The target is a nitroreductase from Actinomycetes.

Target sequence: MTGSQEAARRRARTRLLQKYLINPPSKLLTTLGLLRGHIILETTGRRSGKRRRTVLGAQRAGSVLWVVAEQGRHAGYVRNLISQPRVRVRVDGRWHDARATVLDQDDVDARLASFEDQKHVAMVRRFGTSLLTVSIELDGH

Starting binder sequence: SVLEIFEEAIDDYKENGNPEVDEEEFEVLAAYFRPFLKKYFPDIKDDEDREELIDYIFYFLVRAFA

Structure prediction before any mutation:
Amino acid sequence: MTGSQEAARRRARTRLLQKYLINPPSKLLTTLGLLRGHIILETTGRRSGKRRRTVLGAQRAGSVLWVVAEQGRHAGYVRNLISQPRVRVRVDGRWHDARATVLDQDDVDARLASFEDQKHVAMVRRFGTSLLTVSIELDGH
Amino acid sequence: SVLEIFEEAIDDYKENGNPEVDEEEFEVLAAYFRPFLKKYFPDIKDDEDREELIDYIFYFLVRAFA
């Protein structure tokens, strides 16, 4: 793809993005209703020390939230939680303190098969380049 | 700006995965989206619930354009 073609594609993307930002379509709002199997993870940035929030698909099993990181250790939130495993997570409308752990030995295919939300699993497989299991254990507060 | 925050997250998605938002970026997003949410979703009155929706809007749009 030439530089001229790439510039044209970026301009088209920017125009479309501006259109959605100015007047968000009902399709966007409908899709927000489909994010029920998602959580917000708050980590401490390993370089900045600032709090950072990331939306993740997750499967809850008791006090554990199961996440499959799509880009493994390339993801900033994964690097952050390795550096500081004490995190916060918003699930079911509430913030919880939690401990996040990377599980290198987990069977990712079996983990994804255990998720109830198979549309999320399809997106993980569509976008994922290096799948890595992360467990998030909620504190008993 | 809001557009710059979105463009950067979309460009970074393939390498970095799910977008991250720090406090300063979130303030920019919140200033932009809060009036929209108050107008079209007036039943959502809790600021934390609005912030949650703002996080989800950012995430969904980034993935849609990635």
């Amino acid at each position: 793809m030439t530089g001229s073609q790439e510039a044209a594609r970026r301009r088209a993307r920017t125009r479309l993005l501006q259109k959605y930002l100015i007047n968000p379509p009902s399709k966007l709002l409908t899709t927000l209703g489909l994010l029920r199997g998602h959580i917000i993870l708050e980590t401490t940035g390993r370089r900045s020390g600032k709090r950072r929030r990331t939306v993740l698909g997750a499967q809850r099993a008791g006090s554990v939230l199961w996440v499959v990181a799509e880009q493994g250790r390339h993801a900033g939130y994964v690097r952050n939680l390795i550096s500081q495993p004490r995190v916060r997570v918003r699930v079911d409308g509430r913030w919880h303190d939690a401990r996040a752990t990377v599980l290198d030995q987990d069977d990712v295919d079996a983990r994804l098969a255990s998720f109830e939300d198979q549309k999320h699993v399809a997106m993980v497989r569509r976008f994922g380049t290096s799948l890595l299991t992360v467990s998030i254990e909620l504190d008993g507060h | 700006s809001v557009l710059e925050i979105f463009e950067e997250a979309i460009d970074d998605y393939k390498e970095n995965g799910n977008p991250e938002v720090d406090e300063e970026e979130f303030e920019v997003l919140a200033a932009y989206f809060r009036p929209f949410l108050k107008k079209y979703f007036p039943d959502i009155k809790d600021d934390e619930d609005r912030e949650e929706l703002i996080d989800y809007i950012f995430y969904f749009l980034v993935r849609a354009f990635a």

All structures and effects described here are computed predictions of the binding interface, not measurements.

## Design 1

Mutating the binder from E to P at position 20 and E to R at position 52 has a strongly negative predicted effect. No reliable bound arrangement emerges. The original E20 hydrogen-bonds to target Y77 and N80, and E52 forms a salt bridge with target R90. Proline may distort the loop, and arginine would face a like charge. The starting design remains the incumbent.

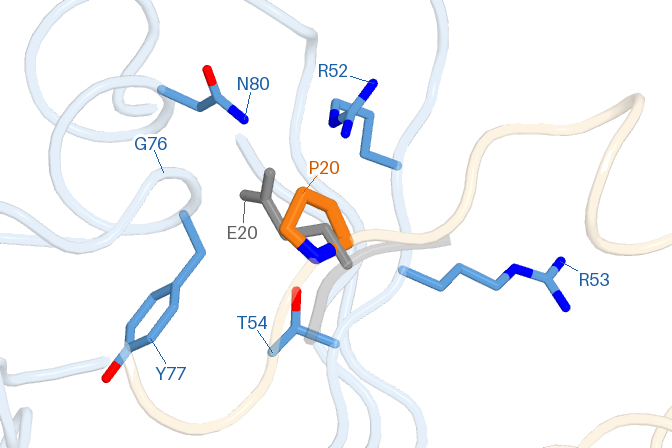
E to P at position 20, overlaid on the earlier pose near target R52, Y77 and N80, with the old side chain gray, the new one orange and target residues blue. The close-ups each come from a single predicted structure, whose polar contacts are dashed; the text counts only contacts that most of the models share.

## Design 2

With E to W at position 7 and E to D at position 20, predicted binding is essentially unchanged. W7 lies against target R10 and R13, giving up glutamate's salt bridge and hydrogen bond. D20 still pairs with target R52 but no longer reaches Y77 or N80. The lost polar contacts appear dispensable or compensated. The incumbent stays.

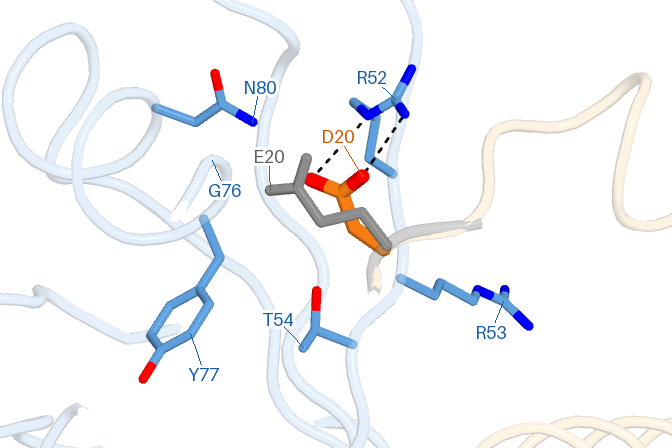
E to D at position 20, with target R52, Y77 and N80.

## Design 3

Changing E to D at position 23 and A to V at position 66 is expected to give a stronger binder. The shorter D23 preserves the salt bridge to target R51. V66 reaches target F127, where alanine made no lasting contact. This added hydrophobic contact is a plausible cause, though neither mutation is tested alone. The design becomes the incumbent.

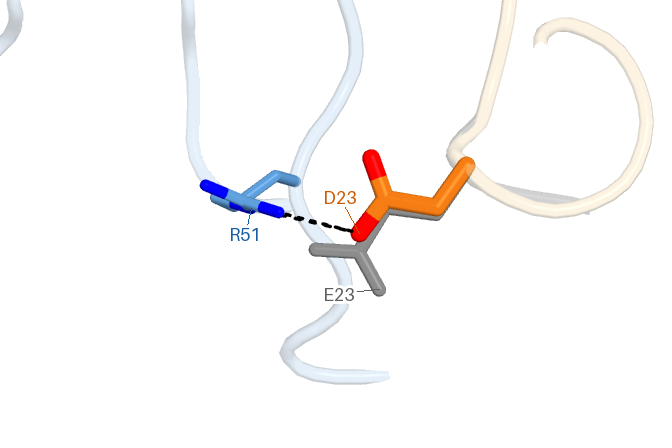
E to D at position 23, with target R51.

## Design 4

The mutations are D to W at position 23, E to Y at 51, D to W at 55 and Y to V at 56. Their predicted effect is severely negative. The tryptophans add packing but remove salt bridges to target R51 and R53, while position 51 makes no lasting contact in either form. Y56 lay against target L35, H38, I40 and V55; valine retains only L35. Lost charge pairing and an underfilled surface probably both contribute. The incumbent holds.

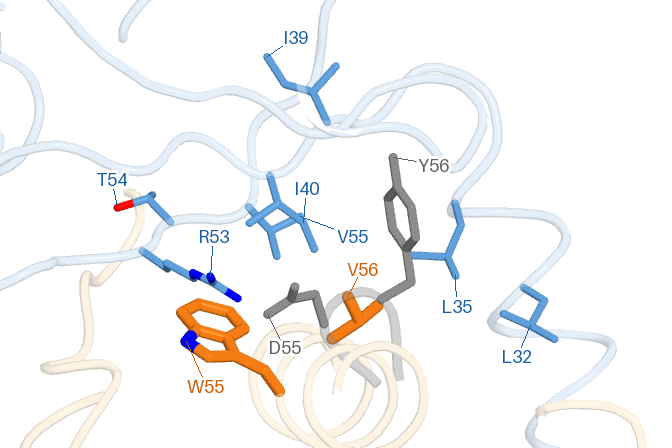
Y to V at position 56 and D to W at 55, with target L35, I40, R53 and V55.

## Design 5

Combining K to N at position 14, Y to E at 32, Y to H at 59 and L to K at 61 is expected to make a much weaker binder. The complex has no dependable pose. In the incumbent, K14 only grazes the target, but Y32 covers target L21, Y59 meets H38 and V55, and L61 meets Y20. Placing charges against such largely nonpolar surfaces is likely costly. The mutations are discarded.

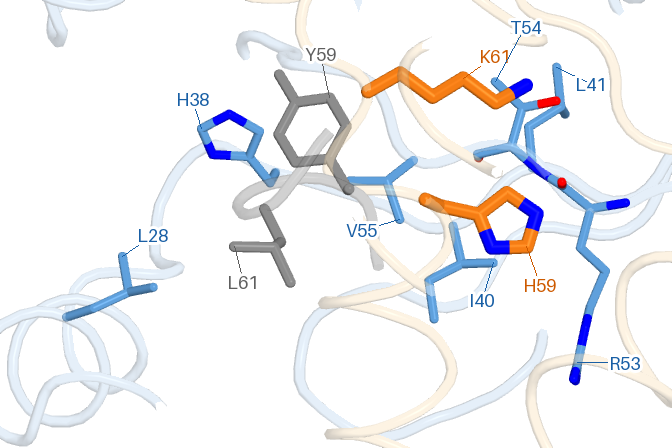
L to K at position 61 and Y to H at 59, overlaid on the earlier pose near target L28, H38 and V55.

## Design 6

For L to F at position 3 with G to A at position 17, the predicted effect is negative. F3 touches the same target residues as leucine: T14, L17 and Q18. A17 gains contact with target Q71, but binder Y13 and E20 lose hydrogen bonds to target E70 and N80. Replacing a flexible glycine may shift the loop. The incumbent is retained.

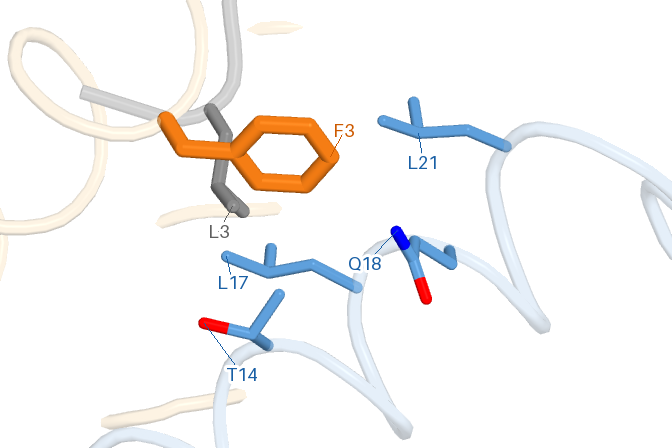
L to F at position 3, with target T14, L17 and Q18.

## Design 7

This design carries E to N at position 7, N to S at 18, Y to L at 59 and R to K at 63, and is expected to be a far weaker binder. N7 trades a salt bridge for hydrogen bonding to target R13. S18 loses asparagine's hydrogen bond to the target V55 backbone and its packing on L56. L59 lets go of target H38, and K63 still pairs with target E70 but leaves F127. These scattered losses may add up, and the incumbent stays.

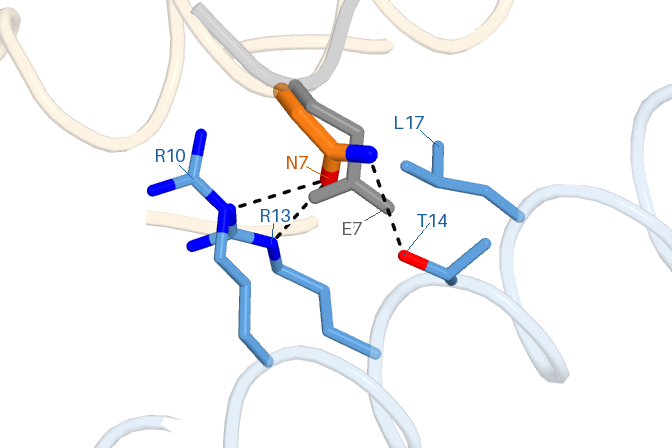
E to N at position 7, with target R10, R13, T14 and L17.

## Design 8

Four mutations, F to Y at position 6, N to E at 16, F to L at 26 and Y to F at 56, have a positive predicted effect. Y6 still meets target L17 and L21, L26 still meets target R53, and position 16 remains peripheral. F56 loses the hydrogen bond to the target H38 backbone but keeps tyrosine's packing, suggesting that the ring matters more than the hydroxyl. The contacts do not clearly explain the gain. This is the new incumbent.

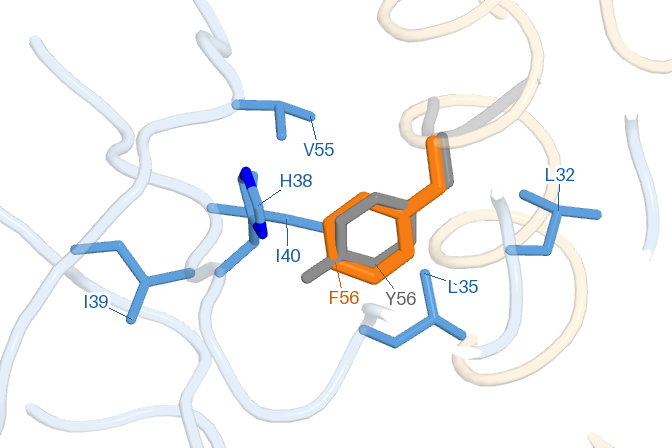
Y to F at position 56, with target L35, H38, I40 and V55.

## Design 9

A stronger binder is expected from E to N at position 7 with F to A at position 60. N7 gives up salt bridges to target R10 and R13 but hydrogen-bonds to R13 and T14. F60 touched target T31, L35 and H38; A60 sits against T31 and L32, perhaps letting its helix settle more comfortably. Since N7 also appears in design 7, the predicted loss there probably comes from its companion mutations. Both mutations enter the incumbent.

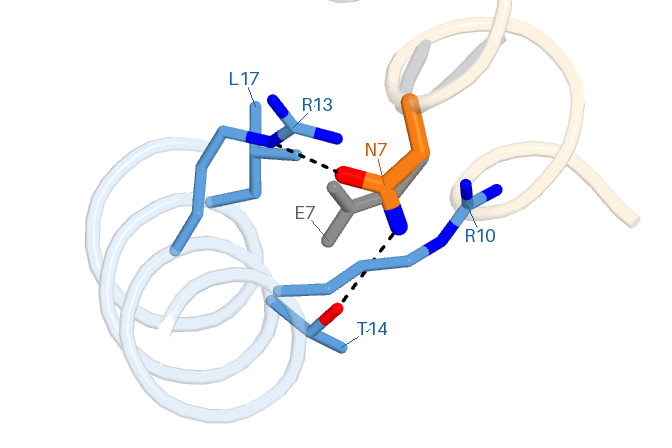
E to N at position 7, with target R10, R13, T14 and L17.

## Design 10

The predicted effect of E to S at position 20 and Y to F at position 32 is neutral. S20 replaces glutamate's contacts around target R52, Y77 and N80 with a hydrogen bond to T54. F32 covers target L21 as tyrosine did, so the hydroxyl seems unnecessary. The incumbent is unchanged.

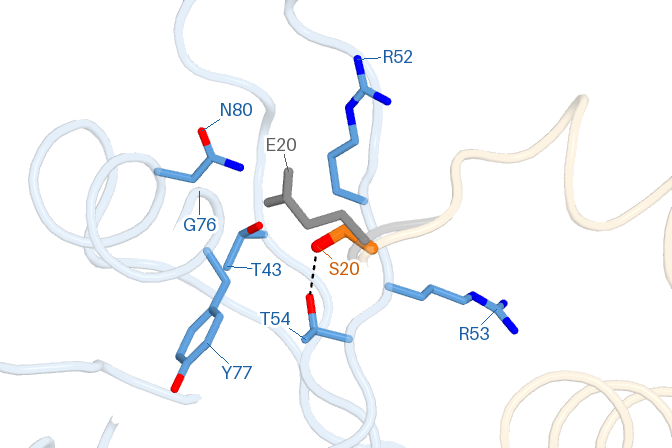
E to S at position 20, with target R52, T54, Y77 and N80.

## Design 11

With I to V at position 10 and A to M at position 64, the design is expected to bind about as well as the incumbent. V10 keeps target R13 but loses L17. M64 reaches target Y20, K27 and L28, where alanine had no lasting contact, while binder L61 loses target L17 and L21. Gains and losses may cancel. Neither mutation is kept.

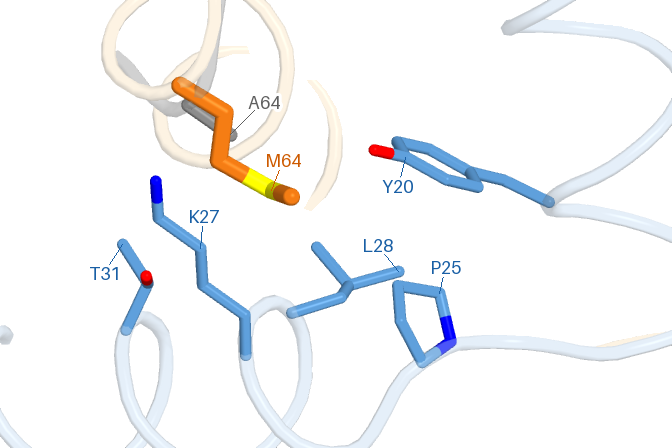
A to M at position 64, with target Y20, K27 and L28.

## Design 12

Mutating E to H at position 20 and D to E at position 49 is expected to yield a weaker binder. H20 hydrogen-bonds to target R52 instead of Y77 and N80. E49, despite its unchanged charge, loses the salt bridge to target R90. Because position 20 tolerates other replacements, that bridge or an awkward histidine fit may be responsible. The incumbent stands.

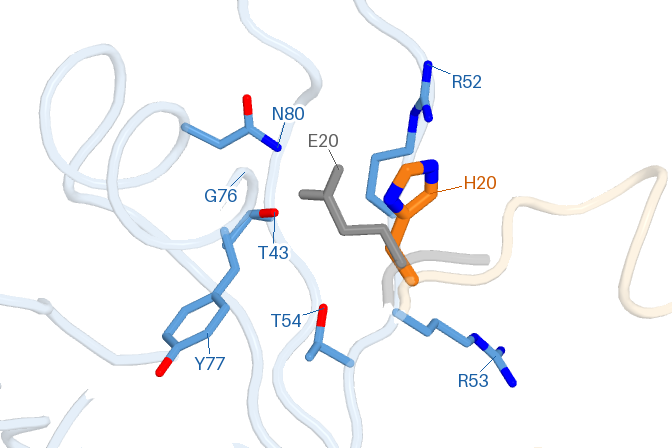
E to H at position 20, with target R52, Y77 and N80.

## Design 13

Reverting N to E at position 7, together with E to D at position 52, makes little predicted difference. E7 restores salt bridges to target R10 and R13. D52 keeps target R90 and adds polar contacts with R53 and W95, but binder E48 and D49 lose their bridges to R90. The pairing seems redistributed rather than improved, and the incumbent remains.

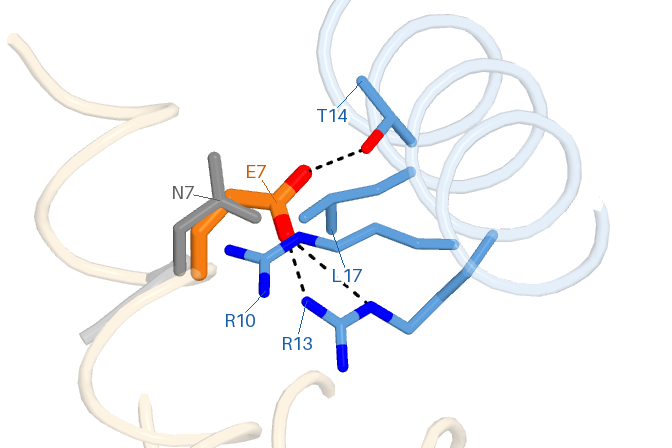
N to E at position 7, with target R10, R13, T14 and L17.

## Design 14

E to A at position 20 and Y to M at position 32 leave predicted binding much the same. A20 retains only packing against target R52, further evidence that glutamate's hydrogen bonds are optional. M32 still covers target L21, so a nonaromatic hydrophobic side chain appears sufficient. The incumbent is kept.

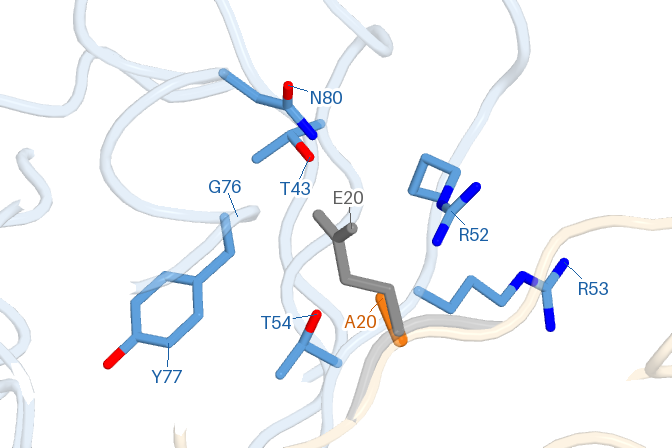
E to A at position 20, with target R52, Y77 and N80.

## Design 15

For K to R at position 14 and E to Q at position 20, the predicted effect is negligible. R14 makes a backbone hydrogen bond with target Q71, which lysine only brushed. Q20 keeps glutamate's contacts with target R52, G76 and N80, though not Y77, suggesting that the charge adds little. The incumbent carries on.

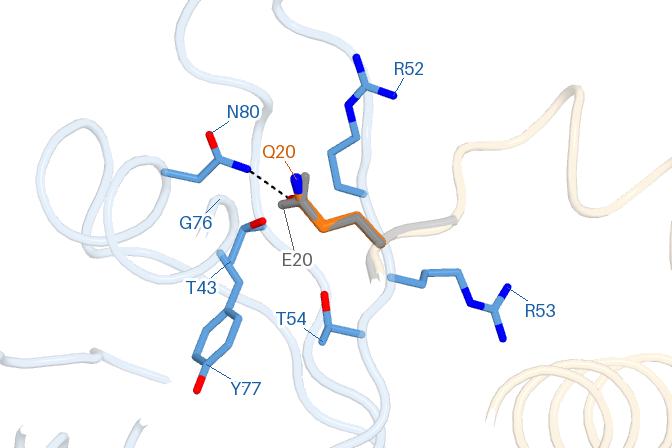
E to Q at position 20, with target R52, G76 and N80.

## Design 16

Changing E to S at position 48 and A to G at position 64 has a large negative predicted effect. S48 reduces the salt bridge with target R90 to a hydrogen bond. Position 64 makes no lasting contact in either form, but glycine may destabilize the helix. Design 13 loses the same bridge without predicted harm, albeit with new contacts nearby, so the bridge alone may not explain this result. The incumbent stays.

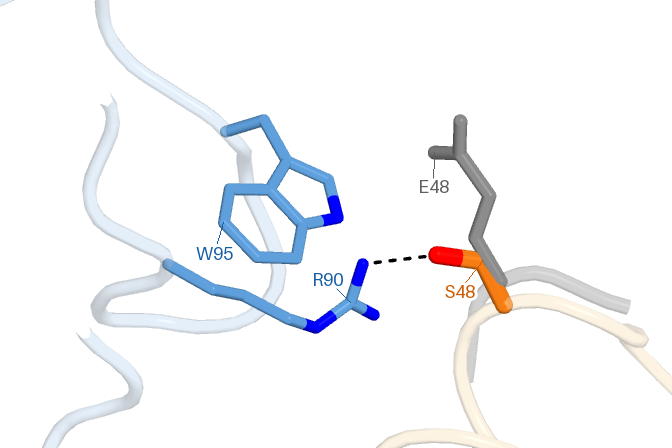
E to S at position 48, with target R90 and W95.

## What the predictions favor

The best overall is design 9, which accumulates the mutations of designs 3, 8 and 9 and is expected to be a much stronger binder than the start.

Final binder sequence: SVLEIYNEAIDDYKEEGNPEVDDEELEVLAAYFRPFLKKYFPDIKDDEDREELIDFIFYALVRAFV

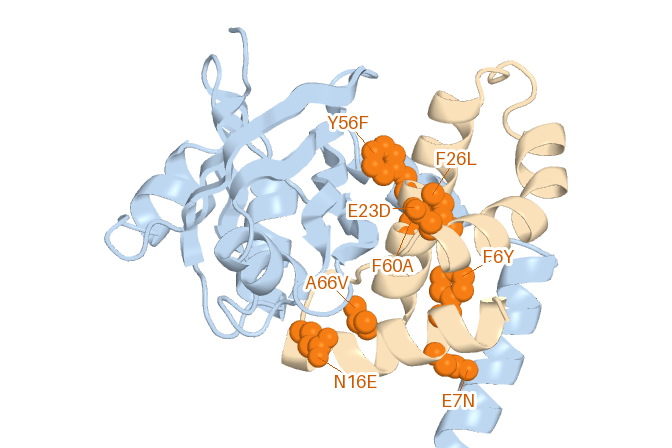
The final complex, with the target pale blue, the binder pale orange and side chains that differ from the start as orange spheres.

The predictions favor hydrophobic coverage of target L17, Y20 and L21 by binder positions 3, 6, 32, 61 and 65. They also favor aromatic rings at binder positions 56 and 59 near target I40 and V55, a small residue at 60, and valine at 66 against target F127. Because mutations are made in groups, these individual preferences are inferences.

Around this packing, the models favor acidic binder residues at 23, 48, 49, 52 and 55, facing target R51, R53 and R90, and retain binder N18 against the target V55 backbone. Binder position 7 accepts asparagine or glutamate, and position 20 accepts several small or polar residues.

The changes to avoid, on these predictions, are charges at binder positions 32 and 61, a positive charge facing target R90, loss of the rings at binder positions 56 and 59, and backbone-altering substitutions such as alanine at 17, proline at 20 or glycine at 64.